Mutational analysis of a nanobody designed against a HAD-superfamily hydrolase

The target is a HAD-superfamily hydrolase, subfamily IA, variant 1, from Cyanophyceae.

Target sequence: MTPSVIFLDAVGTLFGVRGTVGEIYGRFAAQAGVTVDAQRLNQAFIESFFAAPKAAFPGVVPPDLYKQELLWWKAVAARAFQDVGAFSAFTDFDAFFQILFDHFATPEPWFVYPEVPQVLQEWQQQGIRLGVVSNFDSRLHPVLAALELRDYFETVTSSTEVGAAKPESQVFLAALAKHQIAADGAWHIGDSWQDDYQGAEQAGLRGVWLNRSGKSPPGPTHTEISDLSRLALTPQ

Starting nanobody (VHH), numbered sequentially along the chain: QLQLVESGGGLVQAGGSLRLSCTASGSTTTMGWFRQGPGKEREFVAYIVVKYGIIYYADSVKGRFTISRDNAKNTLYLQMNSLKSEDTAVYYCAARTLRNLDEFVWGKGTRVTVSS

The two are predicted to dock like this:
């Protein structure tokens, strides 16, 4: 069984954060004269990120998108620094945060998983079309380019640009429409069981759960791989 | 105060091409083009996030219009190809700055007329 199109999640699937977000935030905070424990900051970031509404912004038109993305992330970061008692130590949090926001649009905080470039090349050589479908903001475009991944992908679909986030079917349907393909001709691979695997199945795509950490599946899972090189494309 | 100066408008036959320019007097976070046709509301045409080069187009112009920027000249371009009579409008350059993301700064506009 070989799909016409494979859609891939971004963070956790194609590339990951070098170290932790808390370590990166802490390093930039130290440069601004604010000292925080990186592990505490990372935990606070995780709590802030998952407490926030998903970054999707229904009804926001492109000219307003940059502002919505910046404000959304600034709020996540501000809450994390507040929760560790460090927010009031900043002289100018807005200026600090703009530097941090720009940093995540560069290749520096990211690493590409080792198997990814070779696997993407092999899939292309087999005639499989590729796209990205990610709960990510518009910085996904420059990040993919900076990591030298952009050219593998015919399309890039982000939740903030669609106005809907995985596991909602709308984001998958938008990606399918760009490729002019029915759901049953496409697979979606990602590291989130709920957002990627279950979301893709609910939209009619074949879901593939990428379980890099070896966690137990939260529910029935017909396809689970430990890295992209383990995907069988000529199954019976 | 940021100022935007457009140029390049004019009369062109359907199927033709035209290139608009907009020069900004200072730093911008985002820049773009809007247009207002006869009896219509002002609508988004094309937009760029300056630092990152992220580009958006309205569906009605995708594949025909290309936005680009010359950072050294602080100038935004709109290359308009395969023009249709529906593209007849006053085209406005618009920008936002980091100090004020809530409000656009607008140029005076440049008229584009597409004749059949």
């Amino acid at each position: 069984m070989t799909p016409s199109v494979i859609f891939l999640d971004a963070v956790g699937t194609l590339f990951g954060v070098r170290g932790t977000v808390g370590e990166i935030y802490g390093r930039f905070a130290a440069q601004a004269g604010v000292t925080v424990d990186a592990q505490r900051l990372n935990q606070a970031f995780i709590e802030s990120f998952f407490a926030a509404p998903k970054a999707a912004f229904p009804g926001v038109v492109p000219p307003d998108l940059y502002k919505q993305e910046l404000l959304w992330w600034k709020a996540v970061a501000a809450r994390a620094f507040q929760d560790v008692g460090a927010f009031s130590a900043f002289t100018d949090f807005d200026a600090f945060f703009q530097i941090l926001f720009d940093h995540f649009a560069t290749p520096e905080p990211w690493f590409v998983y080792p198997e990814v470039p070779q696997v993407l090349q092999e899939w292309q050589q087999q005639g499989i079309r590729l796209g990205v479908v990610s709960n990510f903001d518009s910085r996904l475009h420059p990040v993919l380019a900076a990591l030298e991944l952009r050219d593998y992908f015919e399309t890039v679909t982000s939740s903030t640009e669609v106005g809907a986030a995985k596991p909602e079917s709308q984001v998958f349907l938008a990606a399918l429409a760009k490729h002019q393909i029915a759901a049953d001709g496409a697979w979606h691979i990602g590291d989130s069981w709920q957002d990627d695997y279950q979301g893709a199945e609910q939209a009619g795509l074949r879901g593939v759960w990428l379980n890099r950490s070896g966690k137990s599946p939260p529910g029935p899972t017909h396809t689970e791989i430990s890295d992209l090189s383990r995907l069988a494309l000529t199954p019976q | 105060q940021l100022q935007l100066v457009e140029s390049g408008g004019g009369l062109v036959q359907a199927g033709g091409s035209l290139r608009l320019s907009c020069t900004a007097s200072g730093s911008t976070t985002t820049m773009g083009w809007f247009r207002q046709g006869p009896g219509k509301e002002r609508e988004f045409v094309a937009y760029i996030v300056v630092k990152y080069g992220i580009i958006y187009y309205a569906d009605s112009v995708k594949g025909r219009f290309t936005i680009s920027r010359d950072n050294a000249k602080n100038t935004l371009y709109l290359q308009m190809n395969s023009l249709k009579s529906e593209d007849t409008a006053v085209y406005y350059c618009a920008a936002r700055t980091l100090r004020n993301l809530d409000e656009f700064v607008w140029g005076k506009g440049t008229r584009v007329t597409v004749s059949s």

All structures and effects on binding described here are computed rather than measured.

Trial 1 introduces Y47K+K51H into the CDR2 region of the starting nanobody, which serves as the first template. Predicted affinity falls sharply. In the template, Y47 lies against target P63 and hydrogen-bonds to its backbone, while K51 forms a salt bridge with target D102. The variant cannot be placed reliably, so its contacts are unknown. Losing either the ring against proline or the charge pair could be responsible.

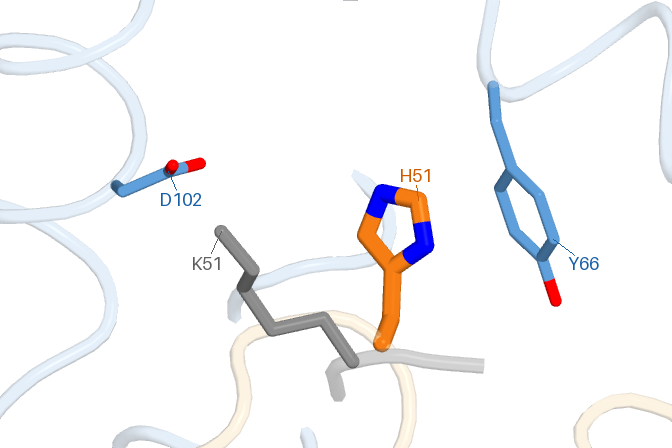
K51H near target Y66 and D102, with the old side chain in gray, the new one in orange and target residues in blue. The close-ups each come from a single predicted structure, whose polar contacts are dashed; a bond that most other predictions lack is treated as absent in the text.

In trial 2, T29H+L98I is disfavored by the calculation. In CDR1, H29 keeps the threonine's contact with target Y66 and adds a hydrogen bond, while in CDR3, I98 meets target Q98 as leucine does. However, binder T30 loses target Y66, and binder Y52 loses target F101 and R139. These losses may outweigh the new bond.

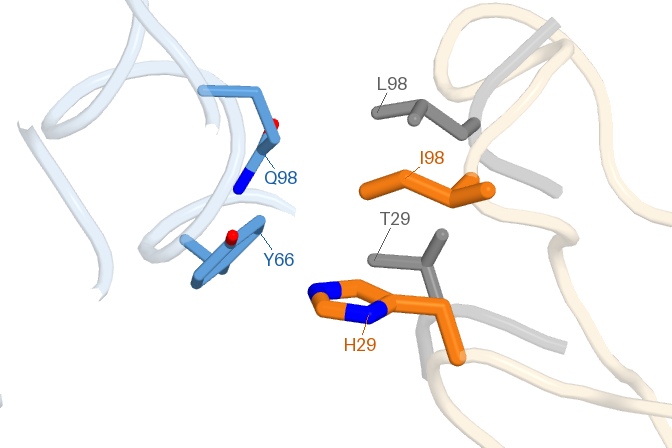
T29H+L98I with target Y66 and Q98.

Trial 3 tests K51S+D102K, and the modelled interaction gets weaker. S51 replaces the salt bridge to target D102 with a hydrogen bond. The binder's own D102, in CDR3, pairs with target K67, which the new lysine only grazes, as might be expected of like charges. Two salt bridges thus disappear, along with the hydrogen bond from binder Y52 to target D102, and new packing on target P62 and Y66 apparently does not compensate.

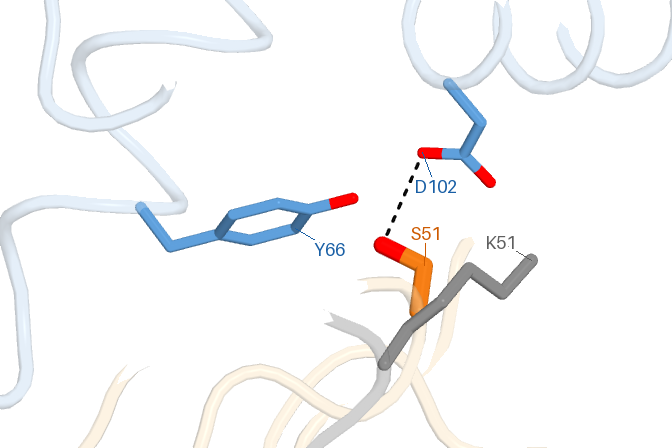
K51S beside target D102 and Y66.

The trial 4 variant, Y52L+R96D, is expected to be a weaker binder. Y52, in CDR2, rests against target F101, A105 and R139 and hydrogen-bonds to target D102. Leucine, smaller and without a hydroxyl, only contacts target D102 and A105. In CDR3, R96 bonds to the backbone of target P63 and pairs with target D64, whereas the short, acidic aspartate finds no lasting partner. Either loss could explain the result, despite a new salt bridge between binder R99 and target D92.

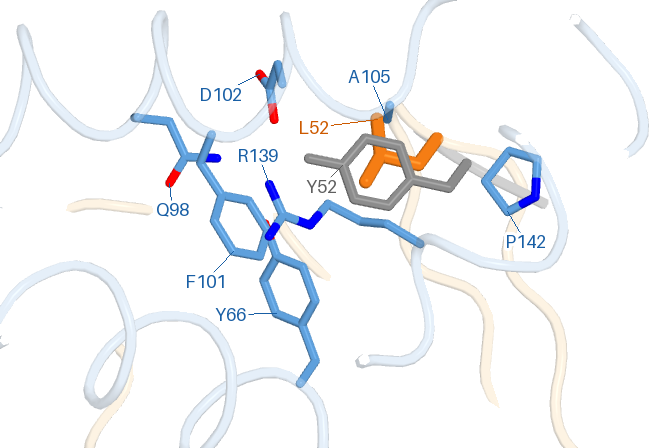
Y52L among target F101, D102, A105 and R139.

With Y52A+R99E in trial 5, the modelled interaction gets much weaker. Alanine gives up the tyrosine's packing and hydrogen bond and merely brushes target P142. Binder position 99, in CDR3, has no persistent contact as either arginine or glutamate. Removal of the ring is therefore the likelier cause, although the charge reversal could act at a distance.

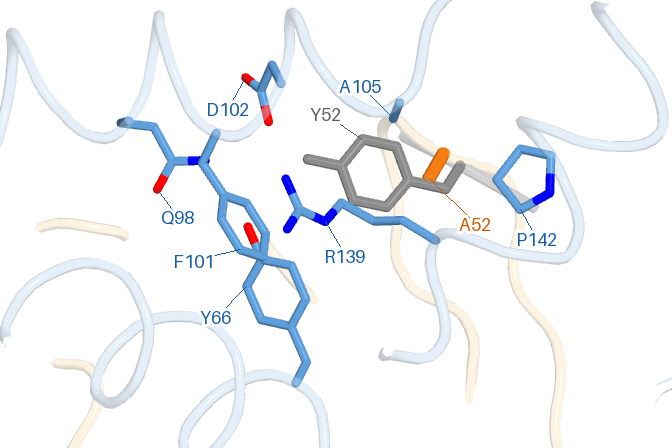
Y52A with target F101, D102, A105, R139 and P142.

Trial 6 combines Y52H+D102P, which the calculation strongly disfavors. No dependable binding geometry emerges. Histidine may be too short to reproduce the contacts of binder Y52, while proline removes the charge that pairs with target K67 and could distort CDR3.

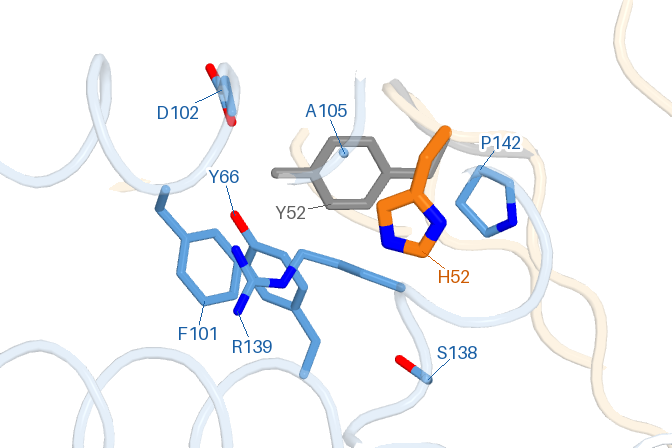
Y52H overlaid on the template's pose, near target F101, D102, A105 and R139.

For T29W+Y52K, in trial 7, predicted affinity falls steeply. The complex is again too uncertain to assign contacts. Tryptophan may crowd target Y66, where the small T29 sits, and K52 would replace an aromatic ring with a positive charge near target R139.

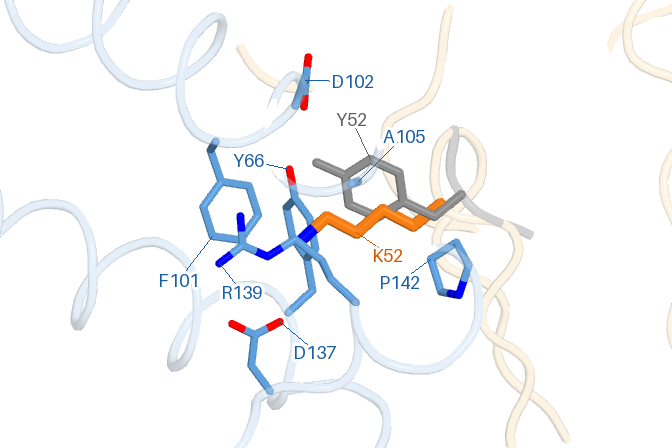
Y52K superimposed on the template's pose, with target Y66, D102 and R139.

Trial 8 introduces Y47F+I54R, and predicted affinity rises. In CDR2, I54 lies against target S138 and P142. The longer, charged arginine instead packs against target H141, hydrogen-bonds to it and forms a salt bridge with target E161. F47 stays on target P63 but lacks the hydroxyl for the backbone bond, and binder Y52 gains contact with target Y66. The arginine's polar contacts plausibly drive the gain, though neither mutation is tested alone. This variant becomes the template.

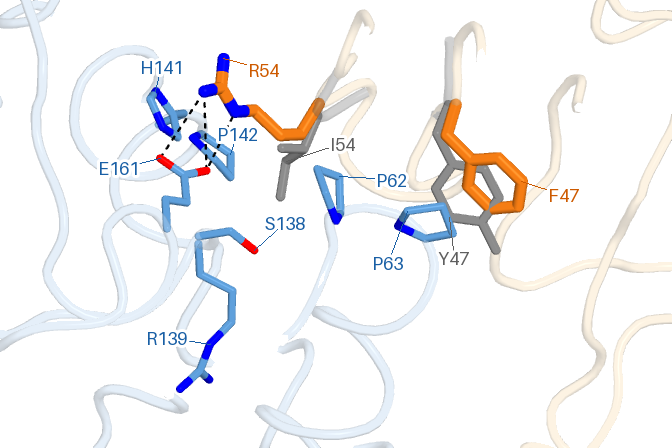
Y47F+I54R with target P63, S138, H141, P142 and E161.

In trial 9, Y52V+L101K is expected to be a much weaker binder than the new template. Its placement is unresolved, leaving only the old contacts as a guide. Valine probably cannot span target Y66, A105, R139 and P142 as Y52 does, and it has no hydroxyl to offer target D102. In CDR3, L101 lies against target K67, which could repel a lysine.

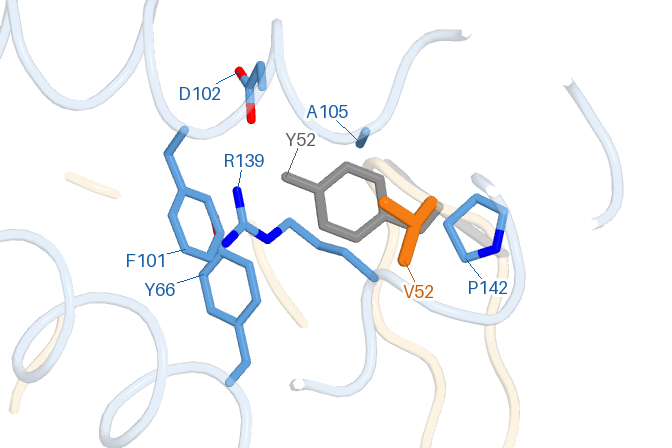
Y52V laid onto the template's pose, among target Y66, D102, A105, R139 and P142.

Trial 10 makes the mutations V49L+Y56K in the CDR2 region, and the modelled interaction gets far weaker. In the template, V49 contacts target Y66, while Y56 covers target P62, L65 and E161 and hydrogen-bonds to the last. The variant yields no trustworthy complex. Lysine could in principle pair with target E161, but it lacks the ring's broad packing surface, and leucine may be too bulky beside target Y66.

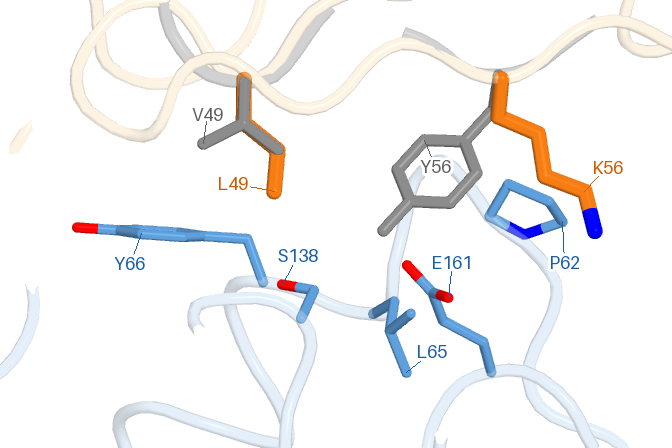
V49L+Y56K overlaid on the template's pose, with target P62, L65, Y66 and E161.

The trial 11 pair, T29A+K51N, is favored by the calculation. A29 retains only marginal contact with target Y66, and N51 exchanges the salt bridge to target D102 for a hydrogen bond. These direct contacts do not explain the gain, which may come from adjustments nearby: binder Y52 moves its hydrogen bond from target D102 to S138, and binder L101 gains packing against target Y66. Both mutations are carried into the template.

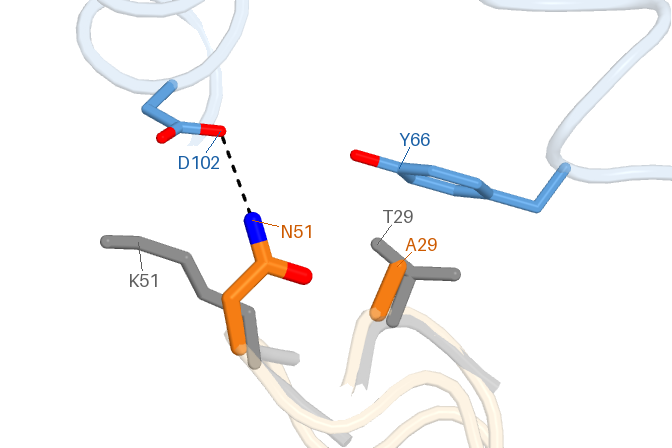
T29A+K51N beside target Y66 and D102.

Trial 12 applies F47Y+R54I, restoring two starting residues, and predicted affinity falls. Y47 regains its bond to the backbone of target P63, but I54 returns to target S138 and P142, giving up H141 and E161. Binder N51 also loses its hydrogen bond, and that of binder Y52 switches from target S138 back to D102. The result supports the trial 8 pair in a second background, and the template keeps it.

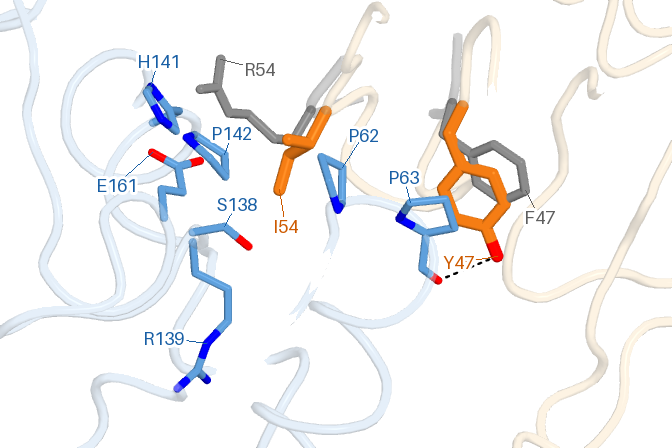
F47Y+R54I with target P63, S138, H141, P142 and E161.

In trial 13, F47Y+F104H is expected to be a stronger binder. Y47 recovers the backbone hydrogen bond to target P63, this time with binder R54 in place. Near the end of CDR3, H104 keeps little of the phenylalanine's contact with the same proline. The restored bond is a plausible source of the gain, although histidine may contribute. The result also suggests that the decline in trial 12 stems from losing the arginine. Both mutations enter the template.

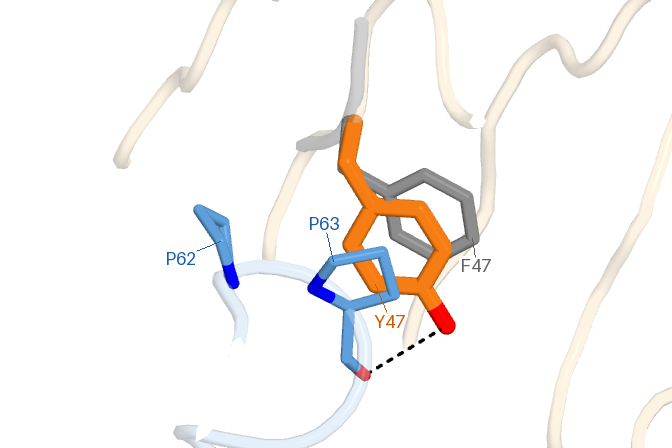
F47Y next to target P62 and P63.

Trial 14 tests Y52N+D102E, and the modelled interaction gets weaker. Binder E102 preserves the salt bridge with target K67. N52, however, contacts only target P142, losing the tyrosine's packing on target Y66 and R139 and its hydrogen bond to target S138. With the charge pair intact, the missing ring is the more probable cause.

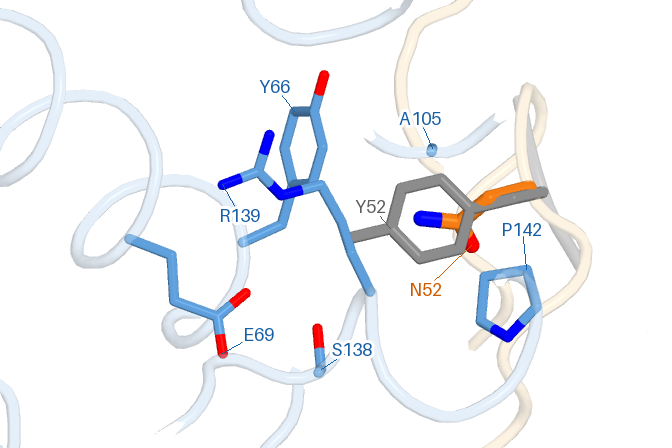
Y52N among target Y66, S138, R139 and P142.

In trial 15, Y47M+Y56F is strongly disfavored by the calculation. M47 still contacts target P63, and F56 still covers target P62, L65 and E161 while adding S138. The hydrogen bonds from both tyrosine hydroxyls, to target P63 and E161, are gone, as is the bond from binder Y52 to target S138. Extra packing seems a poor substitute for these polar contacts, and the template is unchanged.

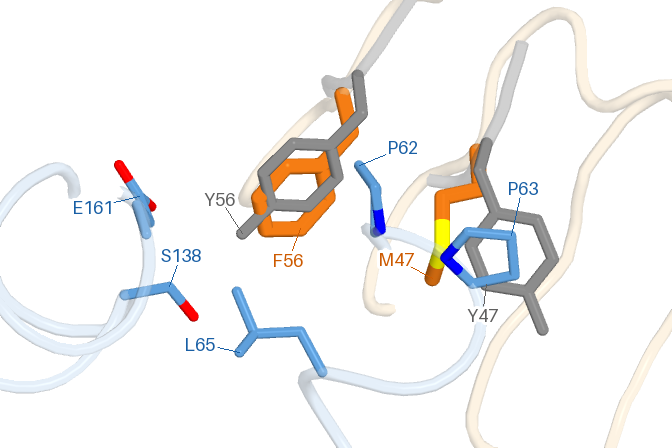
Y47M+Y56F with target P62, P63, L65, S138 and E161.

The best design is that of trial 13, which is expected to be a much stronger binder than the starting nanobody and has a confidently modelled interface. It carries T29A+K51N+I54R+F104H, position 47 having returned to tyrosine.

Final sequence: QLQLVESGGGLVQAGGSLRLSCTASGSTATMGWFRQGPGKEREFVAYIVVNYGRIYYADSVKGRFTISRDNAKNTLYLQMNSLKSEDTAVYYCAARTLRNLDEHVWGKGTRVTVSS

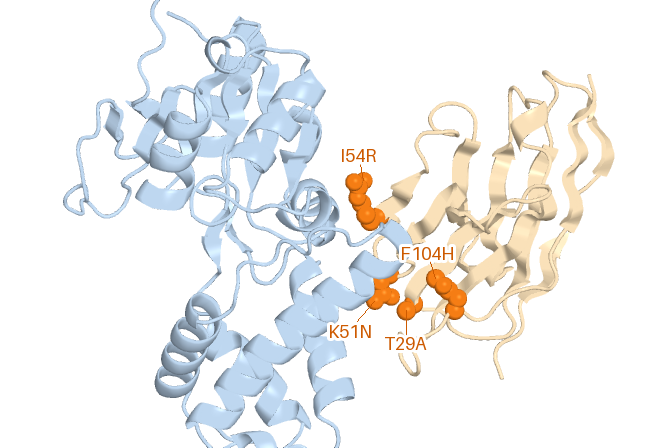
The final complex, with the target in pale blue, the binder in pale orange and side chains that differ from the start as orange spheres.

Against this target, the predictions favor a binder with three tyrosines in and around CDR2, each combining packing with a hydrogen bond. Y47 engages target P63, Y52 spans target Y66, S138, R139 and P142, and Y56 covers target P62, L65 and E161. They also favor a long, positive side chain at binder position 54 that reaches target H141 and E161, while a neutral asparagine at position 51 suffices opposite target D102. In CDR3, the favored designs keep complementary charges, with R96 facing target D64 and binder D102 facing target K67. Further packing comes from binder F34 and F44 on target P63, binder T30, V49 and L101 on target Y66, and binder L98 on target Q98. Close contact from binder positions 29 and 104 appears dispensable.

Because mutations are tested in pairs, these individual preferences remain inferences. The predictions argue most consistently against replacing binder Y52, since every variant that does so is disfavored. They also discourage removing both hydroxyls at binder positions 47 and 56, reversing the charge at 96 or 102, placing lysine at the packing positions 47, 56 or 101, and adding bulk at 29 or 49 beside target Y66.